Variants of a nanobody designed against a bacterial RidA family protein

The target was a bacterial RidA family protein with this sequence: MSDDNPGGRGVSRVNVEGLGRLPVFSHATLAGDLVFVSGTLGTLPGGFELAPGGMGGQTRQTLENIQAILEAAGVGLPDVVKVSVYVTDMSAFREMNEAYAAFFPSEPPARITLEVAGLALGALVEIECVAAKR

The starting nanobody, numbered sequentially along its chain, was: EVQLVESGGGLVQPGGSLTLSCAASGFTFSDAFLAWYRQAPGKKRELVAGVNHDGSKYYMDSVKGRFTISRDNAKNSVYLQMNSLRAEDTAVYYCAAIDIWYGFKPYWGQGTLVTVSS

Modelled complex:
Amino acid sequence: MSDDNPGGRGVSRVNVEGLGRLPVFSHATLAGDLVFVSGTLGTLPGGFELAPGGMGGQTRQTLENIQAILEAAGVGLPDVVKVSVYVTDMSAFREMNEAYAAFFPSEPPARITLEVAGLALGALVEIECVAAKR
Amino acid sequence: EVQLVESGGGLVQPGGSLTLSCAASGFTFSDAFLAWYRQAPGKKRELVAGVNHDGSKYYMDSVKGRFTISRDNAKNSVYLQMNSLRAEDTAVYYCAAIDIWYGFKPYWGQGTLVTVSS
Repeated sequence: MSDDNPGGRGVSRVNVEGLGRLPVFSHATLAGDLVFVSGTLGTLPGGFELAPGGMGGQTRQTLENIQAILEAAGVGLPDVVKVSVYVTDMSAFREMNEAYAAFFPSEPPARITLEVAGLALGALVEIECVAAKR
Repeated sequence: EVQLVESGGGLVQPGGSLTLSCAASGFTFSDAFLAWYRQAPGKKRELVAGVNHDGSKYYMDSVKGRFTISRDNAKNSVYLQMNSLRAEDTAVYYCAAIDIWYGFKPYWGQGTLVTVSS
């Protein structure tokens, strides 16, 4: 039974065995019917090494990692309602979008995309999302 | 100054065991992600095992059940117990750390050579 205070202030934390972690964040939190996924980078399994293949490779790995986090929270990519995409170079926008589109083949979620001055580990892309249980 | 110093490498026969140690200083060890990587001649460096600050662990598939990573926060040390060694485990093994307080910068040790041969 996964009931963590449906009528109270309960917040559950989800962390994925195959992804690296540090003490200042959880991979996701659950509050009511909503799942909040932390900013996620395209790290390879088990650590903090970024996937090869530039913007496209990192975008694909980021969304694979998000998919694993969502699954650990009991939801999936079709349950995602909002995505925020942060890139360090807008000139690679098409490359990011091509990789992204494969993960949302129909009825895509709401999205914002921003260029930022920099991301942790020197990453090219970071993605966070919100999903709704149903 | 961040320092990671590996020790414990050497020559061992197939089926044998070694324990690698890495002594660390210059960062908040208890908050860090710690890992062992290896690089065999002509191959890319690969993650062998990692341990998060909370003690949760990762192993590459080929070493699961044979290798054990552990950390001792009181001694600022991370270990790799390598059992049932095979020729394909021959590589230079590197200790690595990711520290949150200094900008997610990865730190690397100098490496220690493990040779498995009969």

All structures and binding outcomes here came from computation, and none was measured in an experiment.

The first variant carried H53N in the binder's CDR2, where histidine lay against target loop residues R21, L22 and P23. It was expected to be a weaker binder than the starting design, which remained the current lead. No reliable pose emerged. Asparagine is smaller and has no ring, so it probably covered this stretch of loop less well.

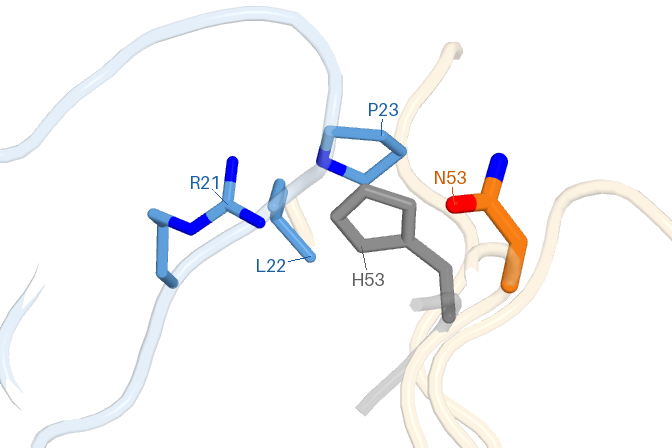
H53N beside target R21, L22 and P23, with the old side chain in gray, the new one in orange and target residues in blue. These views use one predicted model apiece and draw its polar contacts as dashes; only those that persist from model to model count as bonds in the text.

I98V shortened a CDR3 side chain that rested on target F48. This variant was expected to be a stronger binder and became the current lead. V98 still met F48. Valine keeps isoleucine's branched, nonpolar character with one carbon fewer, and it may have fitted more easily beside the target's ring.

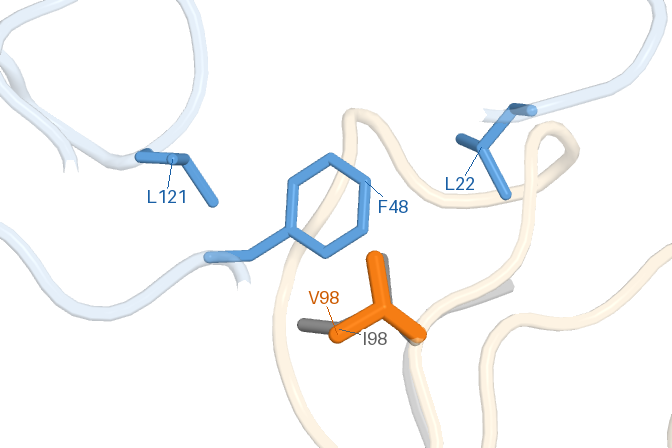
I98V with target L22, F48 and L121.

N52V and F104I were made together. In CDR2, N52 lay against target R21 and hydrogen-bonded to its backbone, while F104 in CDR3 touched target L22, F25, A120 and L121. The pair was expected to give a far weaker binder and was dropped. The variant could not be placed on the target with confidence. A valine side chain cannot form the hydrogen bond to R21, which was one plausible cost, but the effects of the two mutations were not separated.

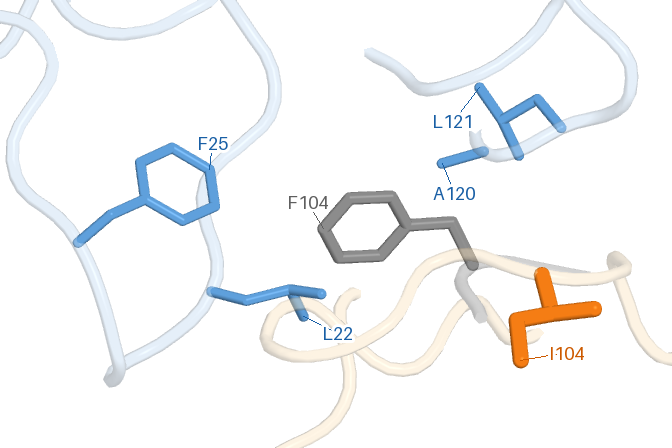
F104I near target L22, F25, A120 and L121, with the variant laid onto the earlier design's pose.

Another variant combined H53N, V98L and F104L. In the current lead, H53 covered target R21 to P23, V98 met target F48, and F104 sat among target L22, F25, A120 and L121. A weaker binder was expected, so none of the mutations was kept. The pose was too uncertain for its contacts to be read. H53N had already been unfavorable alone and might have accounted for the decline, leaving the effect of either leucine unknown.

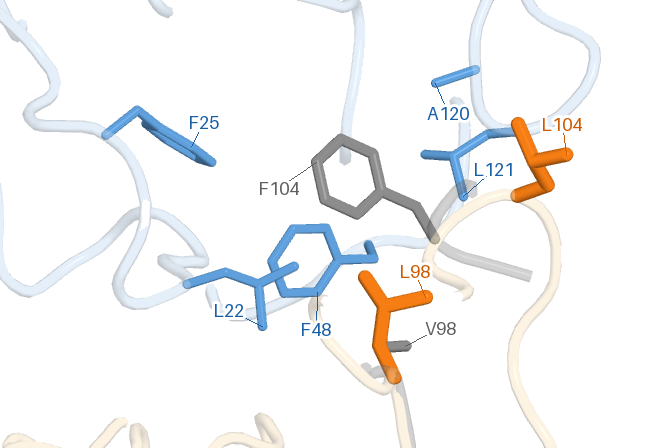
F104L and V98L near target L22, F25, F48, A120 and L121, with the variant laid onto the earlier design's pose.

D99N removed the charge from a CDR3 residue that only grazed target L22. The variant was expected to bind about as well as the current lead, which kept D99. N99 made the same marginal contact. The two side chains are close in size and both polar, so the charge itself seemed to matter little here.

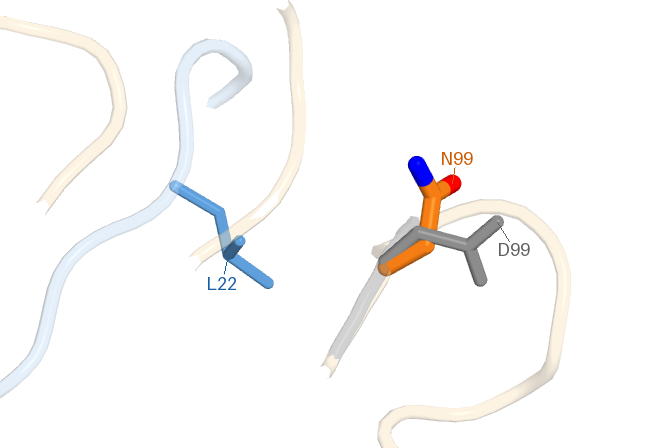
D99N beside target L22.

H53N was then paired with Y58N, replacing two CDR2 rings with small amides. H53 had lain along target R21, L22 and P23, and Y58 against P45 and G46 in a second target loop. The result was expected to be a much weaker binder, and the current lead stood. There was no dependable pose. The decline exceeded that of H53N alone, which suggested that Y58 provided support of its own.

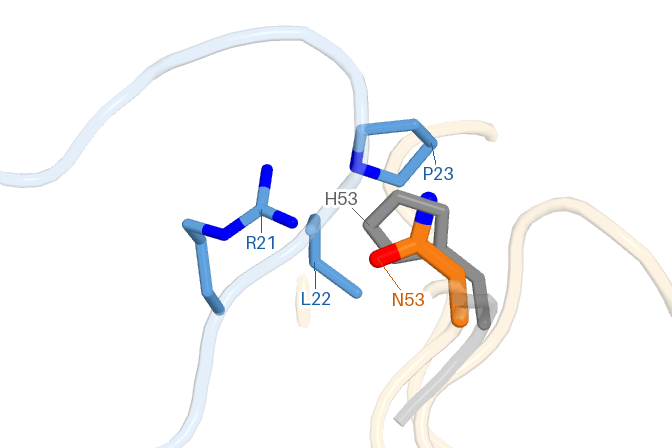
H53N with target R21, L22 and P23.

The next variant brought in H53Y, I100F and F104I. Beforehand, H53 touched target R21 to P23, I100 in CDR3 touched target V24, and F104 touched target L22, F25, A120 and L121. Expected to be a stronger binder, it became the current lead with all three mutations. Y53 kept the histidine's partners, F100 reached L22 as well as V24, and I104 held L22, A120 and L121 but not F25. Larger rings at 53 and 100 may have covered the target loop more fully, though no single mutation could be credited. Since F104I was tolerated here, N52V looked the likelier cause of their earlier joint decline.

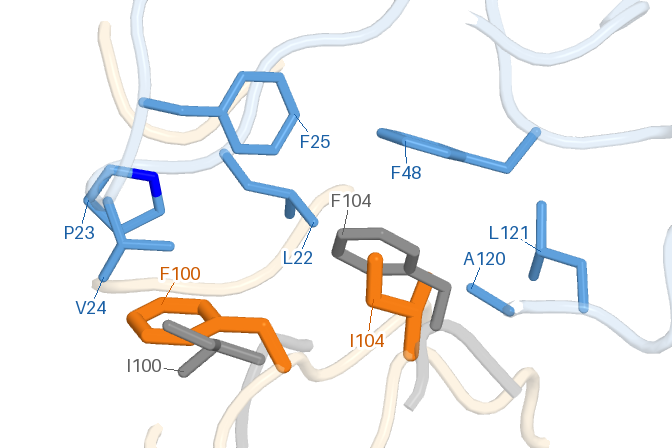
F104I and I100F among target L22, P23, V24, F25, F48, A120 and L121.

F33Y added a hydroxyl to a CDR1 ring that lay over target G46, G47 and F48. The mutation was expected to make a stronger binder and was carried forward. Y33 preserved those contacts and added a hydrogen bond to the backbone of G46, while binder F100 lost touch with target L22. Glycines leave the main chain accessible, so this loop probably suited a ring that could both lie against it and offer a polar tip.

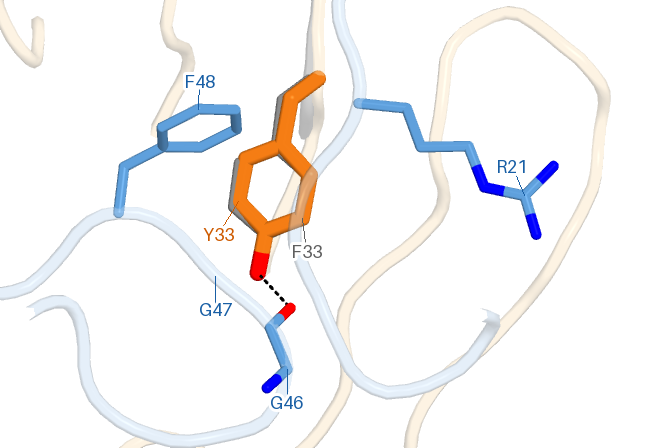
F33Y with target R21, G46, G47 and F48.

Y33L and Y53M exchanged two tyrosines for nonaromatic, hydrophobic side chains. Y33 had covered target G46 to F48 and bonded to the G46 backbone, and Y53 had covered target R21 to P23. This variant was expected to be a far weaker binder and was set aside. No convincing pose was found. Hydrophobicity alone seemed insufficient at one or both sites, perhaps because flat rings fitted the loops better or because leucine could not supply the hydrogen bond.

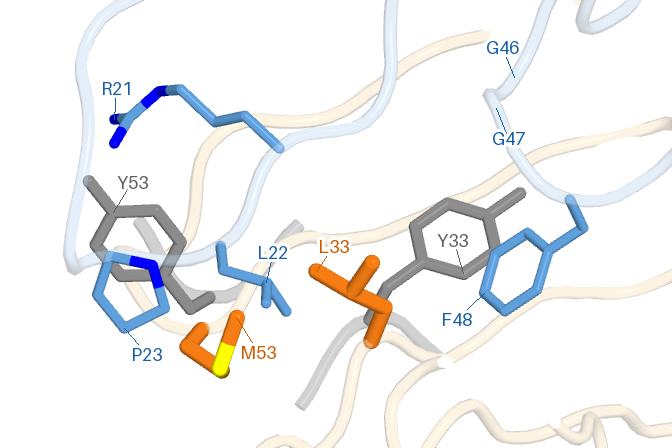
Y33L and Y53M with target R21 to P23 and G46 to F48.

In CDR3, F100S and I104K put polar residues in place of nonpolar ones. F100 had rested on target P23 and V24, and I104 on target L22, A120 and L121. Together they were expected to yield a stronger binder, and the variant became the current lead. S100 still touched P23, whereas K104 only brushed target L121 and G122. Two unchanged binder residues gained contacts: W101 settled against target V24, and G103 formed a backbone-to-backbone hydrogen bond with target L121. The benefit may therefore have come from CDR3 seating itself differently, although the share of each mutation was unknown.

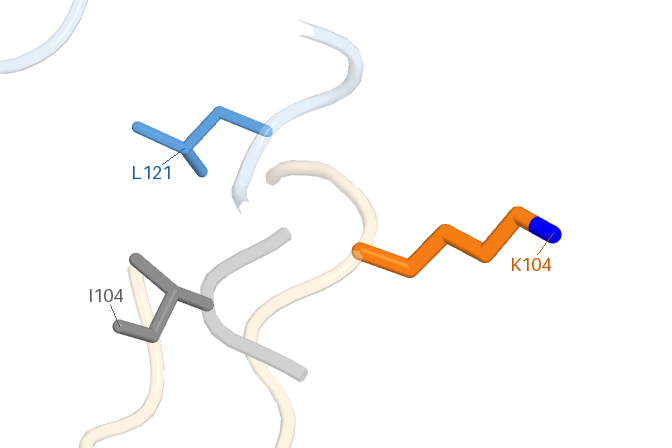
I104K near target L121, with the old binder laid onto the new pose.

N52Y placed a large ring where asparagine had touched target R21 and hydrogen-bonded to its backbone. The expectation was a weaker binder, so N52 stayed. Y52 spread across target L19, G20 and R21 and bonded to the backbone of target G46 instead, while binder S56 gained a hydrogen bond to R21. These added contacts did not explain the decline. Possibly the compact asparagine's bond to the R21 backbone was worth more than its replacements, a reading that also fitted the variant containing N52V.

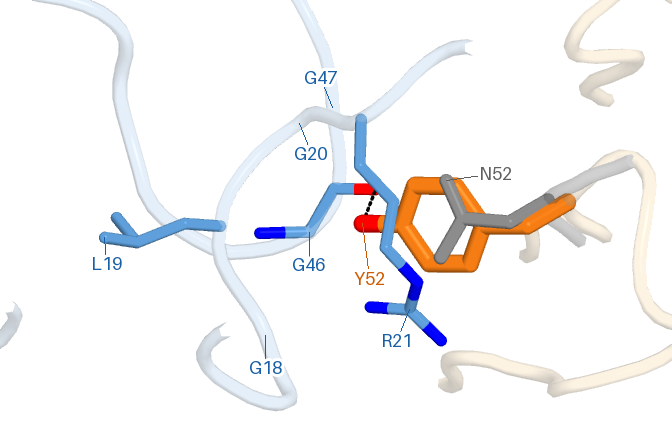
N52Y with target G18 to R21, G46 and G47.

Y33F and Y53N were tried together. Y33 had lain over target G46 to F48 with a hydrogen bond to G46, and Y53 had lain along target R21 to P23. The variant was expected to be a much weaker binder than the current lead and was not adopted. Its placement on the target was unresolved. Both mutations plausibly contributed, since earlier single changes had favored tyrosine over phenylalanine at 33 and histidine's ring over asparagine at 53.

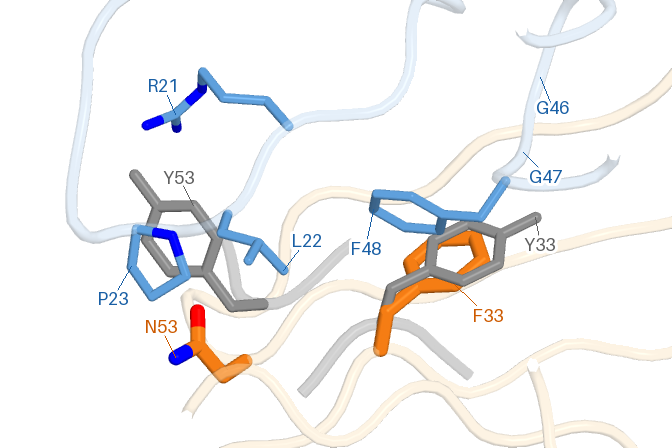
Y33F and Y53N with target R21 to P23 and G46 to F48.

V98I restored the starting isoleucine where valine met target F48. It was expected to be a weaker binder, and valine was retained. I98 touched target L22 as well as F48, yet the longer reach brought no advantage. Valine had now been preferred in two different backgrounds, suggesting that room between these target residues was limited.

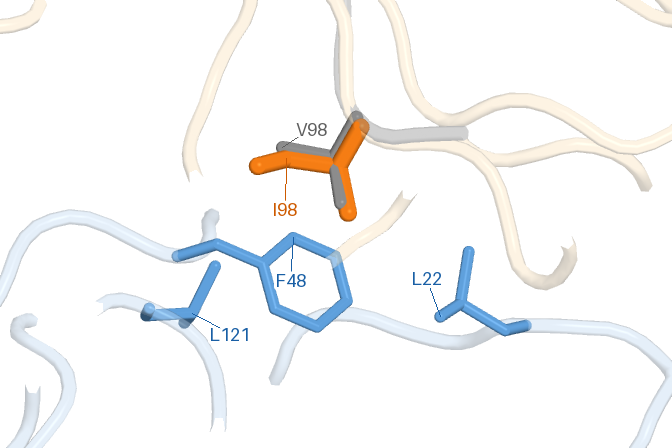
V98I with target L22, F48 and L121.

Y53N, Y58N and V98L were combined in one variant. Y53 had contacted target R21 to P23, Y58 target P45 and G46, and V98 target F48. A far weaker binder was expected, leaving the current lead unchanged. Without a trustworthy pose, the cause could only be inferred. Removing a ring from each of the two loop contacts probably loosened both, and leucine may have been too bulky at 98, but its effect was not isolated.

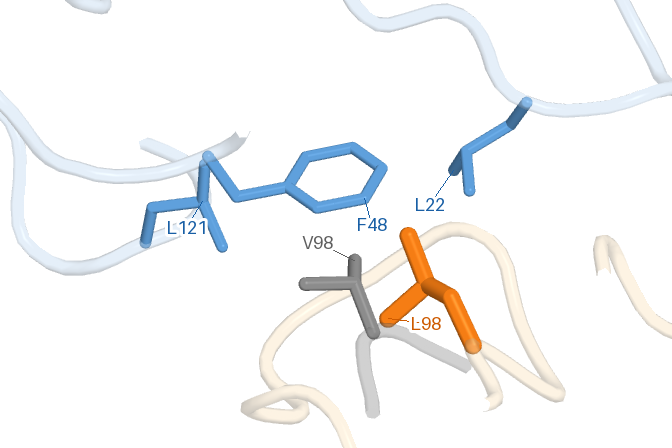
V98L with target L22, F48 and L121.

Y58N was also made alone, at the tyrosine that lay against target P45 and G46. This variant was expected to be a weaker binder and was not kept. N58 touched G46 and hydrogen-bonded to its backbone but no longer reached P45, and binder R45 gained a salt bridge with target E49. Aromatic rings often sit well against proline, and the new polar contacts apparently did not make up for losing that pairing.

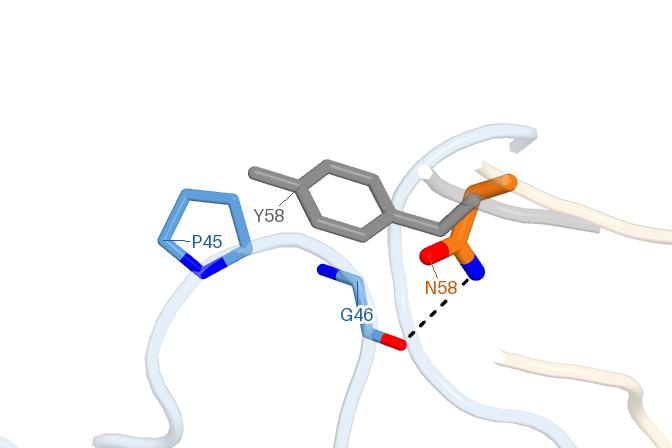
Y58N beside target P45 and G46.

D99I put a branched, nonpolar side chain at a CDR3 position that had no consistent target contact in the current lead. It was expected to be a far weaker binder, so D99 remained. I99 only skimmed target L22, but contacts around it changed. Binder S100 lost target P23, W101 moved from target V24 to L22 and F25, and G103 lost its backbone hydrogen bond with target L121. Binder Y37 also came against target E49. Given that asparagine had been tolerated earlier, a small polar residue at 99 probably helped to maintain the shape of CDR3.

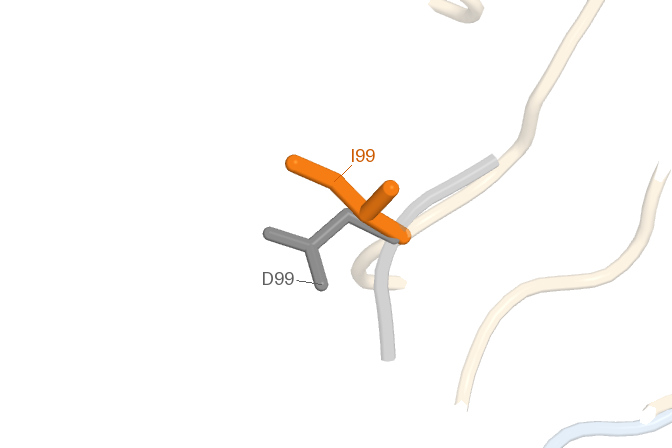
D99I, with no target residue close enough to be drawn.

The best design overall was the lead that emerged from F100S and I104K, with this sequence: EVQLVESGGGLVQPGGSLTLSCAASGFTFSDAYLAWYRQAPGKKRELVAGVNYDGSKYYMDSVKGRFTISRDNAKNSVYLQMNSLRAEDTAVYYCAAVDSWYGKKPYWGQGTLVTVSS

It differed from the start by F33Y, H53Y, I98V, I100S and F104K and was expected to be a far stronger binder. Confidence in its modelled interface was moderate.

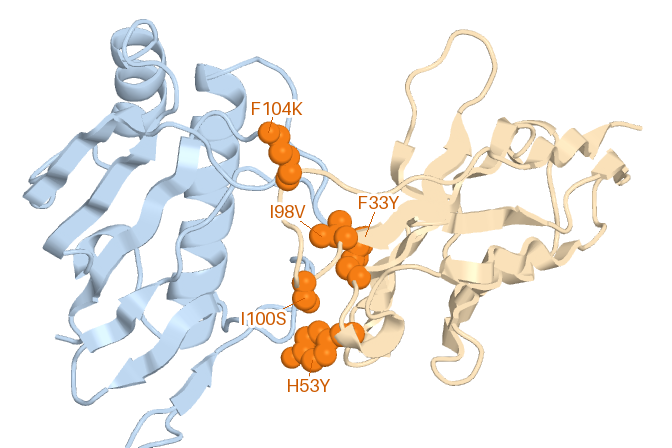
The whole final complex, with the target in pale blue, the binder in pale orange and side chains that differ from the start as orange spheres.

Overall, the predictions favored a binder that laid rings against the target's loops and hydrogen-bonded to their backbone. Along target R21 to P23, this meant a compact asparagine at binder position 52 and a ring at 53, tyrosine in the best design. Along target P45 to F48, it meant tyrosines at binder positions 33 and 58 and a small nonpolar valine at 98. Binder D54 formed a salt bridge with target R21, and binder D31 and L47 touched target P23 and G46 respectively, but these positions were never varied.

In CDR3, the predictions favored an arrangement that set binder W101 on target V24 and paired the G103 backbone with target L121. It came with serine at 100, lysine at 104 and a small polar residue at 99, and did not require large hydrophobic side chains at 100 or 104. The predictions argued against removing the rings at 33, 53 or 58, replacing N52 with a bulky or nonpolar residue, enlarging V98, or putting isoleucine at 99, even when such changes created new contacts.